The target is an EthD domain-containing protein from Nocardioides.

Target sequence: MFRLTVQYDVPSDPATFDTQYFSQHVPLCASIPGLQATTFSKPRVVGPGTAPYLVAELDFEDVDSFKAAMASPEMGAVAADADTLPAGRVMFTGQLSDG

Starting antibody Fv, numbered sequentially along each of VH and VL: VH: EVQLVQSGPELKKPGASVKVSCKASGYTSTIGVINWVRQAPGQGLEWMGWILLYDGDTTYADDFKGRFVFSLDTSVSTAYLQISSLKAEDTAVYYCERDDRYPNWGQGTLVTVSS VL: DIQVTQSPSSLSASVGDRVTITCITSTDSGKNLNWYQQKPGKVPKLLISGASNLQPGVPSRFSGSGSGTDFTLTISSLQPEDVATYYCLQYKNTPRTFGQGTKVEIK

Modelled complex:
Amino acid sequence: MFRLTVQYDVPSDPATFDTQYFSQHVPLCASIPGLQATTFSKPRVVGPGTAPYLVAELDFEDVDSFKAAMASPEMGAVAADADTLPAGRVMFTGQLSDG
Amino acid sequence: EVQLVQSGPELKKPGASVKVSCKASGYTSTIGVINWVRQAPGQGLEWMGWILLYDGDTTYADDFKGRFVFSLDTSVSTAYLQISSLKAEDTAVYYCERDDRYPNWGQGTLVTVSS
Amino acid sequence: DIQVTQSPSSLSASVGDRVTITCITSTDSGKNLNWYQQKPGKVPKLLISGASNLQPGVPSRFSGSGSGTDFTLTISSLQPEDVATYYCLQYKNTPRTFGQGTKVEIK
């Protein structure tokens, strides 16, 4: 499994963010080619430090499936919609391993 | 607003090399690819492959593995197509394009290979 | 590799006619198919992405439909400025593959 992780900063208006994210943004993700699973969490910090407001994890079979998704019009639409969300974000990828 | 501007036409002899540039102007992101597409005179469109903007990784269609090399220079927002050991059959218009966030086509670069 | 068969290879129709162009892919392509227009002497332009999503600024007489292996581009009322060659492109799998093109002319 190859994972794209998206972490969102705390928005100034969480209710507005949640409505837009789950009613508008998440449905666009369903069309991403090769996407096998999406999961969401609203994490809480354990110990000192800060946690993001929301974490999305998008899983693909392998890196080649992820690259095909990155090249797709559907991912382009998702990226454009993400720019309208009222929160900053950081994204990163990684190969999942059994550790 | 995002435009793809390609280098000008090239006239080459068989056995030479050519490098076509494709400069992105306006807003760009690291999500997406630059596709390269060939159109021989009077013929249809042929997907050659792409280069990922995220990490510069390349994928080539089978007919374009070997003499065709894609590269990316992020410092000047420019993708390149290099063709080595040119053959007469390489005579075509070469397009860069993207169909992701900012769909657009470069204006095309005519490469003519003639003895 | 996914083979894409586009038909007809050319057609001639009158202004106002309904025109349909089909693309058939050799394997299930979901909705991962684009339609492009190339007017004579011009660069190609994306009309429709994801089988049915009309691009901004494209006239509403253009529509796309289909999923799986059978896809259709429809021009509801052909206009003189629609004279072009139309291409479909599957992007389900690499390599991406174009149809052979359909040349549309006015009678």

All structures and binding outcomes here are model predictions, and experiments might show something different.

## Round 1

Does VH p.Ile31Ser/p.Gly32Ser/p.Arg101His with VL p.Tyr91Trp help or harm binding? It harms predicted binding greatly, so the starting design remains the template, the best so far.

The variant cannot be placed reliably. In the template, VH Ile31 rests against target Met70, Ala79 and Met91, VH Arg101 forms a salt bridge with target Asp83, and VL Tyr91 hydrogen-bonds to target Glu74. No single replacement can be blamed.

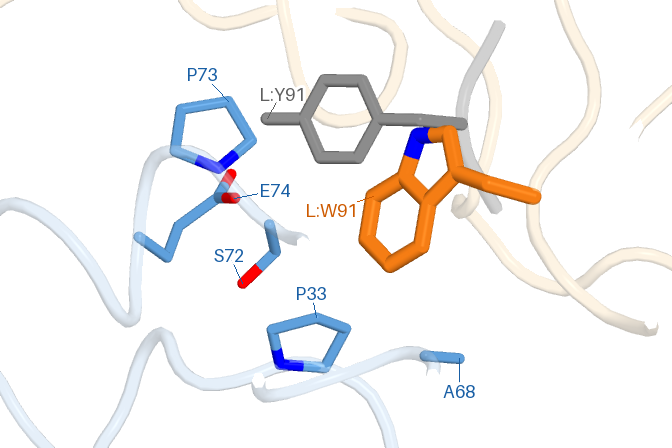
VL p.Tyr91Trp near target Ser72, Pro73 and Glu74, with the old side chain gray, the new one orange and the target blue. These views use one predicted model apiece and draw its polar contacts as dashes; the text goes by what most predictions agree on, which may be fewer bonds.

## Round 2

After VH p.Tyr27Trp/p.Tyr54Lys/p.Asp99His with VL p.Arg96Lys, does the binder attach better? No, it is predicted to attach far less well.

VH His99 still meets target Pro73, and VL Lys96 keeps the hydrogen bond to target Ala71's backbone. However, VH Lys54 loses the tyrosine's contact with target Met70, and VH Arg101 loses its salt bridge. Both losses may contribute.

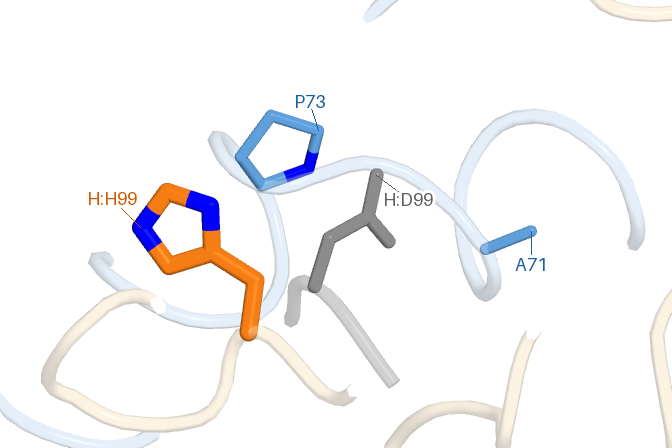
VH p.Asp99His with target Ala71 and Pro73.

## Round 3

Is the VH p.Thr30Ile/p.Ile31Thr and VL p.Arg96Asn version a better binder than the template? No, they are predicted to be on par, and the template stays.

VH Thr31 trades target Met91 for Met75, while VL Asn96 gives up the bond to target Ala71. A new backbone hydrogen bond between VH Gly32 and target Met70 may compensate.

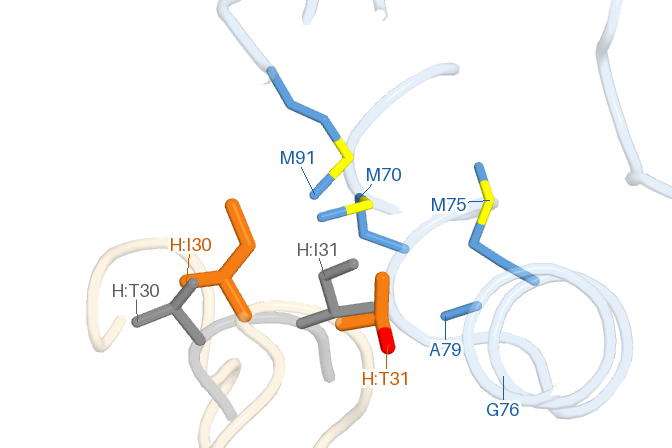
VH p.Thr30Ile/p.Ile31Thr with target Met70, Met75, Ala79 and Met91.

## Round 4

Is binding impaired by VH p.Trp50Tyr/p.Leu52Ile/p.Asp100Asn with VL p.Tyr91Lys? Yes, severely, in the prediction.

No dependable arrangement emerges. In the template, VH Trp50 covers target Ala68 and Ala71, and VL Tyr91 lies along target Ser72, Pro73 and Glu74. Lysine could in principle pair with that glutamate, but lacks a flat ring to set against the proline.

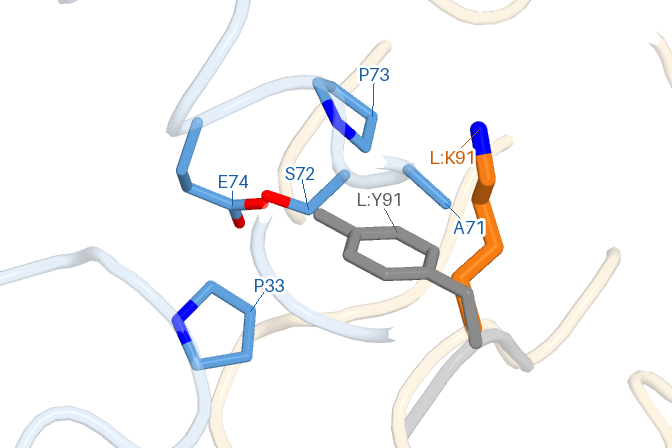
VL p.Tyr91Lys, overlaid on the template's pose, with target Ser72, Pro73 and Glu74.

## Round 5

Does VH p.Gly56Phe help or harm? Neither, really, according to the model, and it is not kept.

Neither glycine nor phenylalanine at this CDR-H2 position makes lasting contact with the target, so the added ring appears to have nothing to grip.

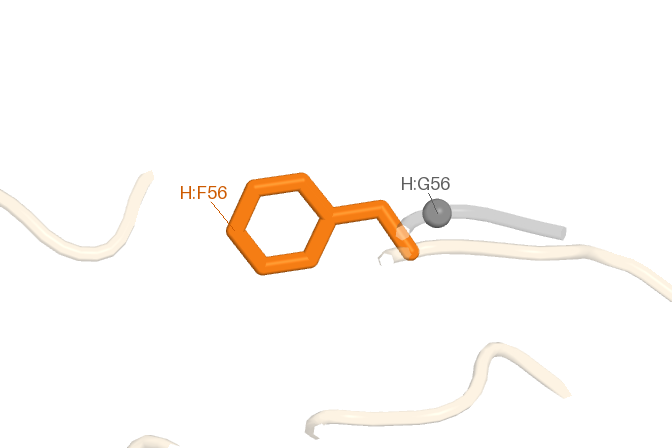
VH p.Gly56Phe, with no target residue close enough to draw.

## Round 6

Does the binder attach better after VH p.Ile31Arg? No, it is expected to attach less well.

This CDR-H1 arginine gains a salt bridge to target Asp83, but VH Arg101 loses its own. It also abandons target Met70 and Met91 and brings its positive charge near target Arg89. Isoleucine, and threonine in round 3, probably suit this largely nonpolar patch because they are compact and uncharged.

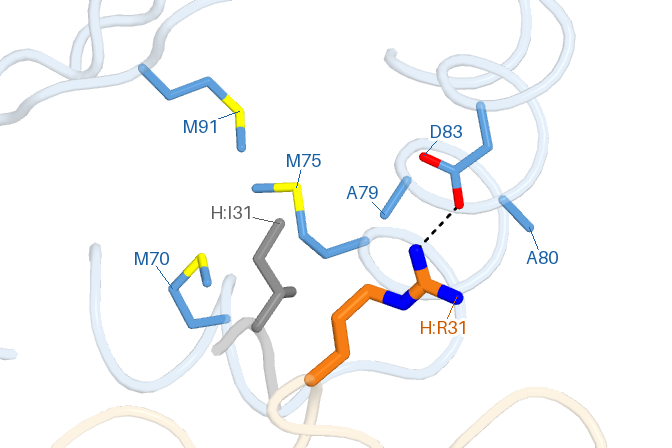
VH p.Ile31Arg with target Met70, Ala79, Asp83 and Met91.

## Round 7

Does VH p.Gly32Asp/p.Arg101Phe with VL p.Ser49Pro make a better binder than the template? No, a far poorer one is predicted.

The binding position becomes uncertain. Previously, VH Gly32 grazed target Met70, VH Arg101 reached target Asp83, and framework residue VL Ser49 touched target Pro73. Replacing glycine or introducing proline can strain a backbone, though the cause here is unresolved.

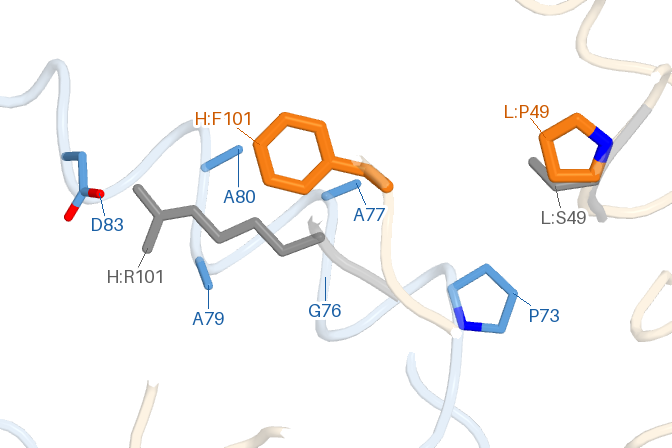
VH p.Arg101Phe and VL p.Ser49Pro, overlaid on the template's pose, with target Pro73, Gly76 and Asp83.

## Round 8

Is binding impaired by VH p.Val33Ala? Not at all; predicted binding is enhanced, and this becomes the template.

Alanine still touches target Ala71. Next door, VH Gly32 gains the backbone hydrogen bond to target Met70, while VH Ile31 exchanges target Met91 for Met75. In this setting, the smaller side chain may let CDR-H1 settle closer to the helix.

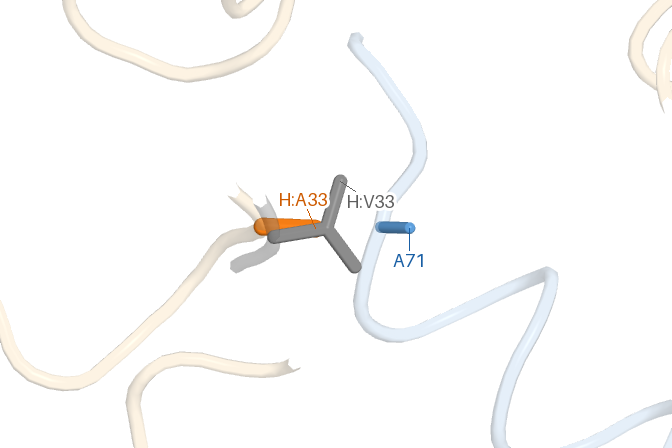
VH p.Val33Ala with target Ala71.

## Round 9

Does VH p.Tyr27Val/p.Gly32Phe/p.Ala33Phe/p.Leu52Phe help or harm? It harms modelled binding, and the template stays.

VH Phe33 spreads across target Lys67, Met70 and Ala71, but VH Phe32 loses the backbone bond and VH Phe52 leaves target Lys67. VH Ile31 also parts from target Met75 and Ala79. Together, the bulky rings may hold the loops away from the surface.

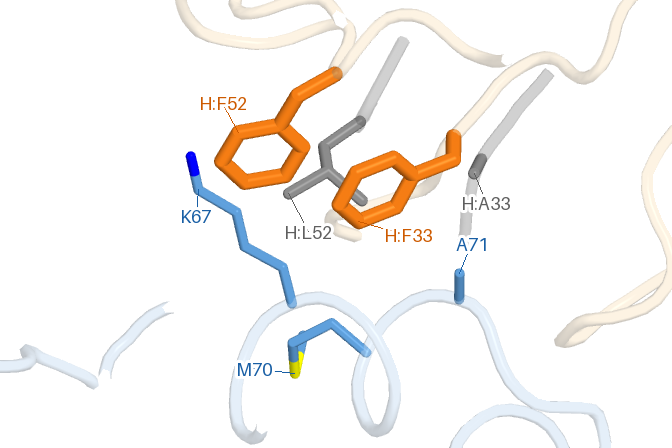
VH p.Ala33Phe/p.Leu52Phe with target Lys67, Met70 and Ala71.

## Round 10

After VH p.Trp50Phe/p.Asp57Tyr/p.Asp100Trp with VL p.Tyr91Arg, does the binder attach better? No, far less well by prediction.

The model finds no convincing complex. These replacements remove VH Asp57's salt bridge partner charge facing target Lys67 and the VL tyrosine bonded to target Glu74. They also put a large ring at VH 100, close to target Gly76. Their effects cannot be separated.

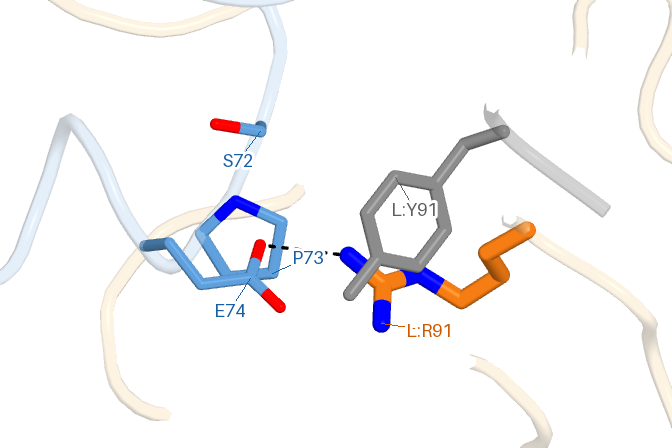
VL p.Tyr91Arg with target Ser72, Pro73 and Glu74.

## Round 11

Is the VH p.Leu52Met/p.Asp99Tyr/p.Arg101Leu and VL p.Asn32Glu version better than the template? Yes, it is the better predicted binder, and all four replacements carry forward.

In CDR-H3, VH Tyr99 lies across target Ala71, Ser72 and Pro73, where aspartate met only the proline. VH Met52 stays against target Lys67, which gains a salt bridge from VH Asp55, and VL Glu32 remains beside target Pro33.

VH Leu101 makes no lasting contact, so the bridge to target Asp83 appears dispensable, as does VH Gly32's lost backbone bond. Broader ring contact plausibly helps, although no replacement is isolated.

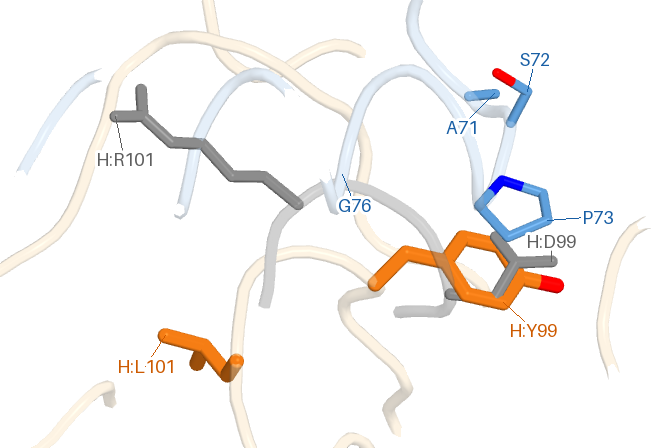
VH p.Asp99Tyr/p.Arg101Leu with target Ala71, Ser72, Pro73 and Gly76, the earlier binder overlaid on the new pose.

## Round 12

Is binding impaired by VH p.Thr30Ala/p.Ala33Val/p.Thr58Pro? No, it is predicted to be preserved, and the template is unchanged.

VH Val33 touches target Ala71 as alanine did, VH Ala30 only skims target Met70, and VH Pro58 stays clear. VH Met52 gains target Met70 while VH Tyr99 loses target Ala71, perhaps an even trade.

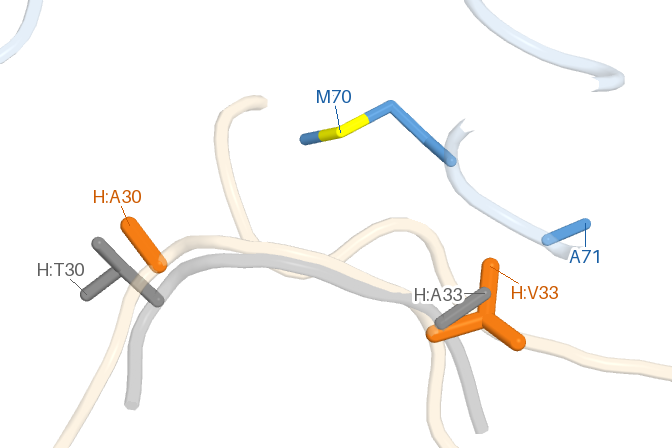
VH p.Thr30Ala/p.Ala33Val with target Met70 and Ala71.

## Round 13

Does VH p.Asp55Met/p.Tyr99Gln with VL p.Gly50Lys/p.Tyr91Asp help or harm? It harms predicted binding heavily.

No trustworthy pose results. Both tyrosines flanking target Pro73 are gone, along with VH Asp55's charge pairing with target Lys67. In the template's arrangement, VL Asp91 would also face target Glu74, a likely repulsion.

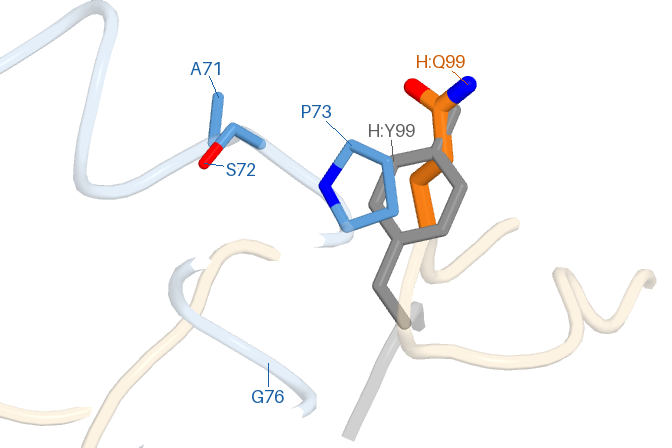
VH p.Tyr99Gln with target Ala71, Ser72 and Pro73.

## Round 14

Does the binder attach better after VH p.Ser29Leu with VL p.Asn34Asp/p.Gly50Asn/p.Tyr91Leu? No, it is expected to attach much less well.

Again the complex is poorly defined. Of the replaced residues, only VL Tyr91 had substantial target contact, and leucine cannot supply its hydrogen bond to target Glu74. That points toward the tyrosine without proving it responsible.

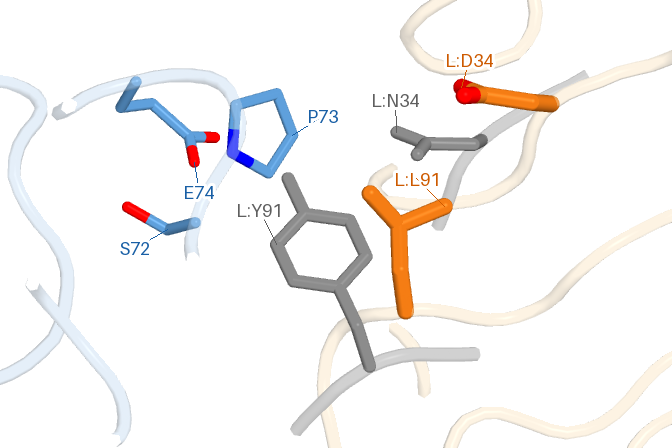
VL p.Asn34Asp/p.Tyr91Leu with target Ser72, Pro73 and Glu74.

## Round 15

Is the VH p.Thr30Ala/p.Ala33Val/p.Gly56Phe version a better binder than the template? Yes, by prediction, and it becomes the new template.

As in round 12, VH Met52 gains target Met70, but here VH Tyr99 keeps target Ala71. The two variants differ only in having VH Phe56 or VH Pro58, neither of which engages the target. Since VH p.Gly56Phe alone was neutral earlier, the contacts do not fully explain the gain.

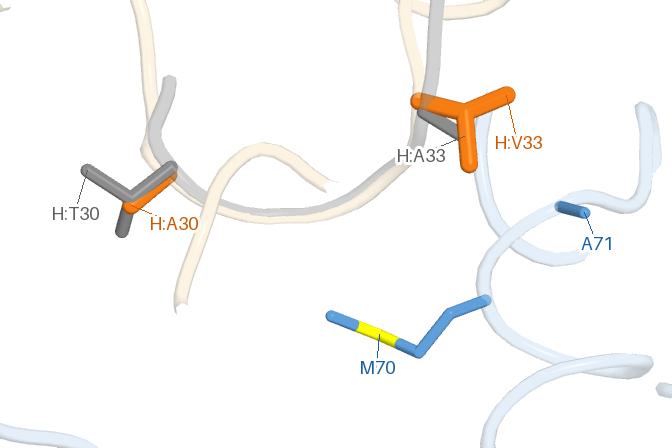
VH p.Thr30Ala/p.Ala33Val with target Met70 and Ala71.

## Round 16

Is binding impaired by VH p.Tyr99Trp? Yes, predicted binding is sharply impaired, and tyrosine stays.

Tryptophan touches the same target residues, Ala71, Ser72 and Pro73, so the contacts do not account for the drop. Its larger ring may fit this spot less comfortably.

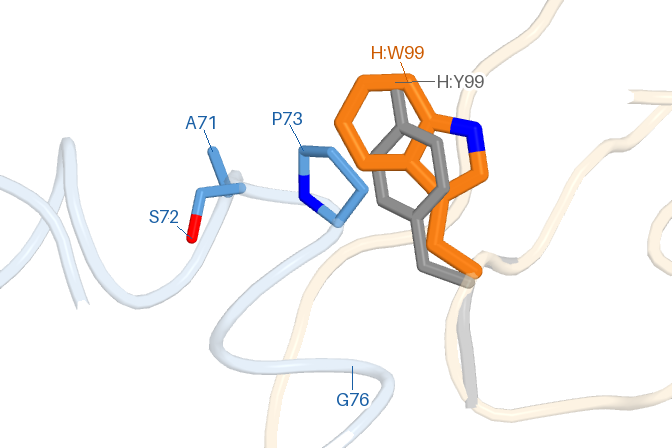
VH p.Tyr99Trp with target Ala71, Ser72, Pro73 and Gly76.

## What the predictions favor

The best design comes from round 15, with a confidently modelled interface and far better predicted binding than the start. It carries VH p.Thr30Ala/p.Leu52Met/p.Gly56Phe/p.Asp99Tyr/p.Arg101Leu and VL p.Asn32Glu, with VH 33 back to valine.

Final sequence: VH: EVQLVQSGPELKKPGASVKVSCKASGYTSAIGVINWVRQAPGQGLEWMGWIMLYDFDTTYADDFKGRFVFSLDTSVSTAYLQISSLKAEDTAVYYCERYDLYPNWGQGTLVTVSS VL: DIQVTQSPSSLSASVGDRVTITCITSTDSGKELNWYQQKPGKVPKLLISGASNLQPGVPSRFSGSGSGTDFTLTISSLQPEDVATYYCLQYKNTPRTFGQGTKVEIK

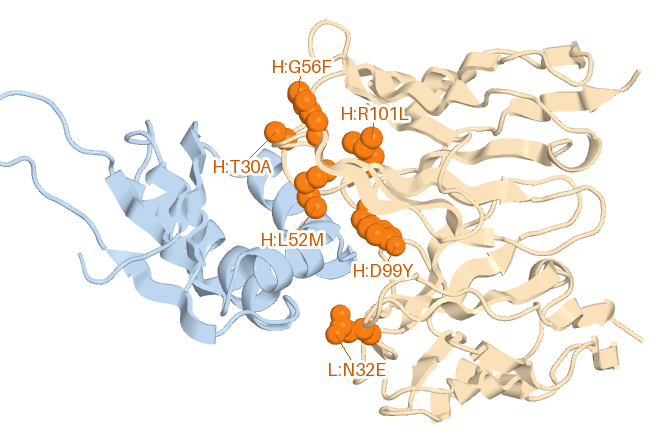
The whole final complex, target pale blue and binder pale orange, with side chains that differ from the start as orange spheres.

The predictions favor tyrosines at VH 99 and VL 91 around target Pro73, the latter hydrogen-bonded to target Glu74. Every variant replacing VL Tyr91 loses a reliable pose, though always alongside other changes.

On the neighboring helical surface, they favor compact, uncharged VH Ile31 against target Met70, Met75, Ala79 and Met91, and alanine or valine at VH 33 against target Ala71, backed by VH Trp50. VH Met52 and Tyr54 cover target Lys67 and Met70, while VH Asp55 and Asp57 complement that lysine's charge. A salt bridge to target Asp83 is optional.

The clearest things to avoid are arginine at VH 31 and tryptophan at VH 99, each predicted to weaken binding on its own. Replacing VH Gly32 or crowding CDR-H1 with large rings also looks unfavorable, though only in combinations.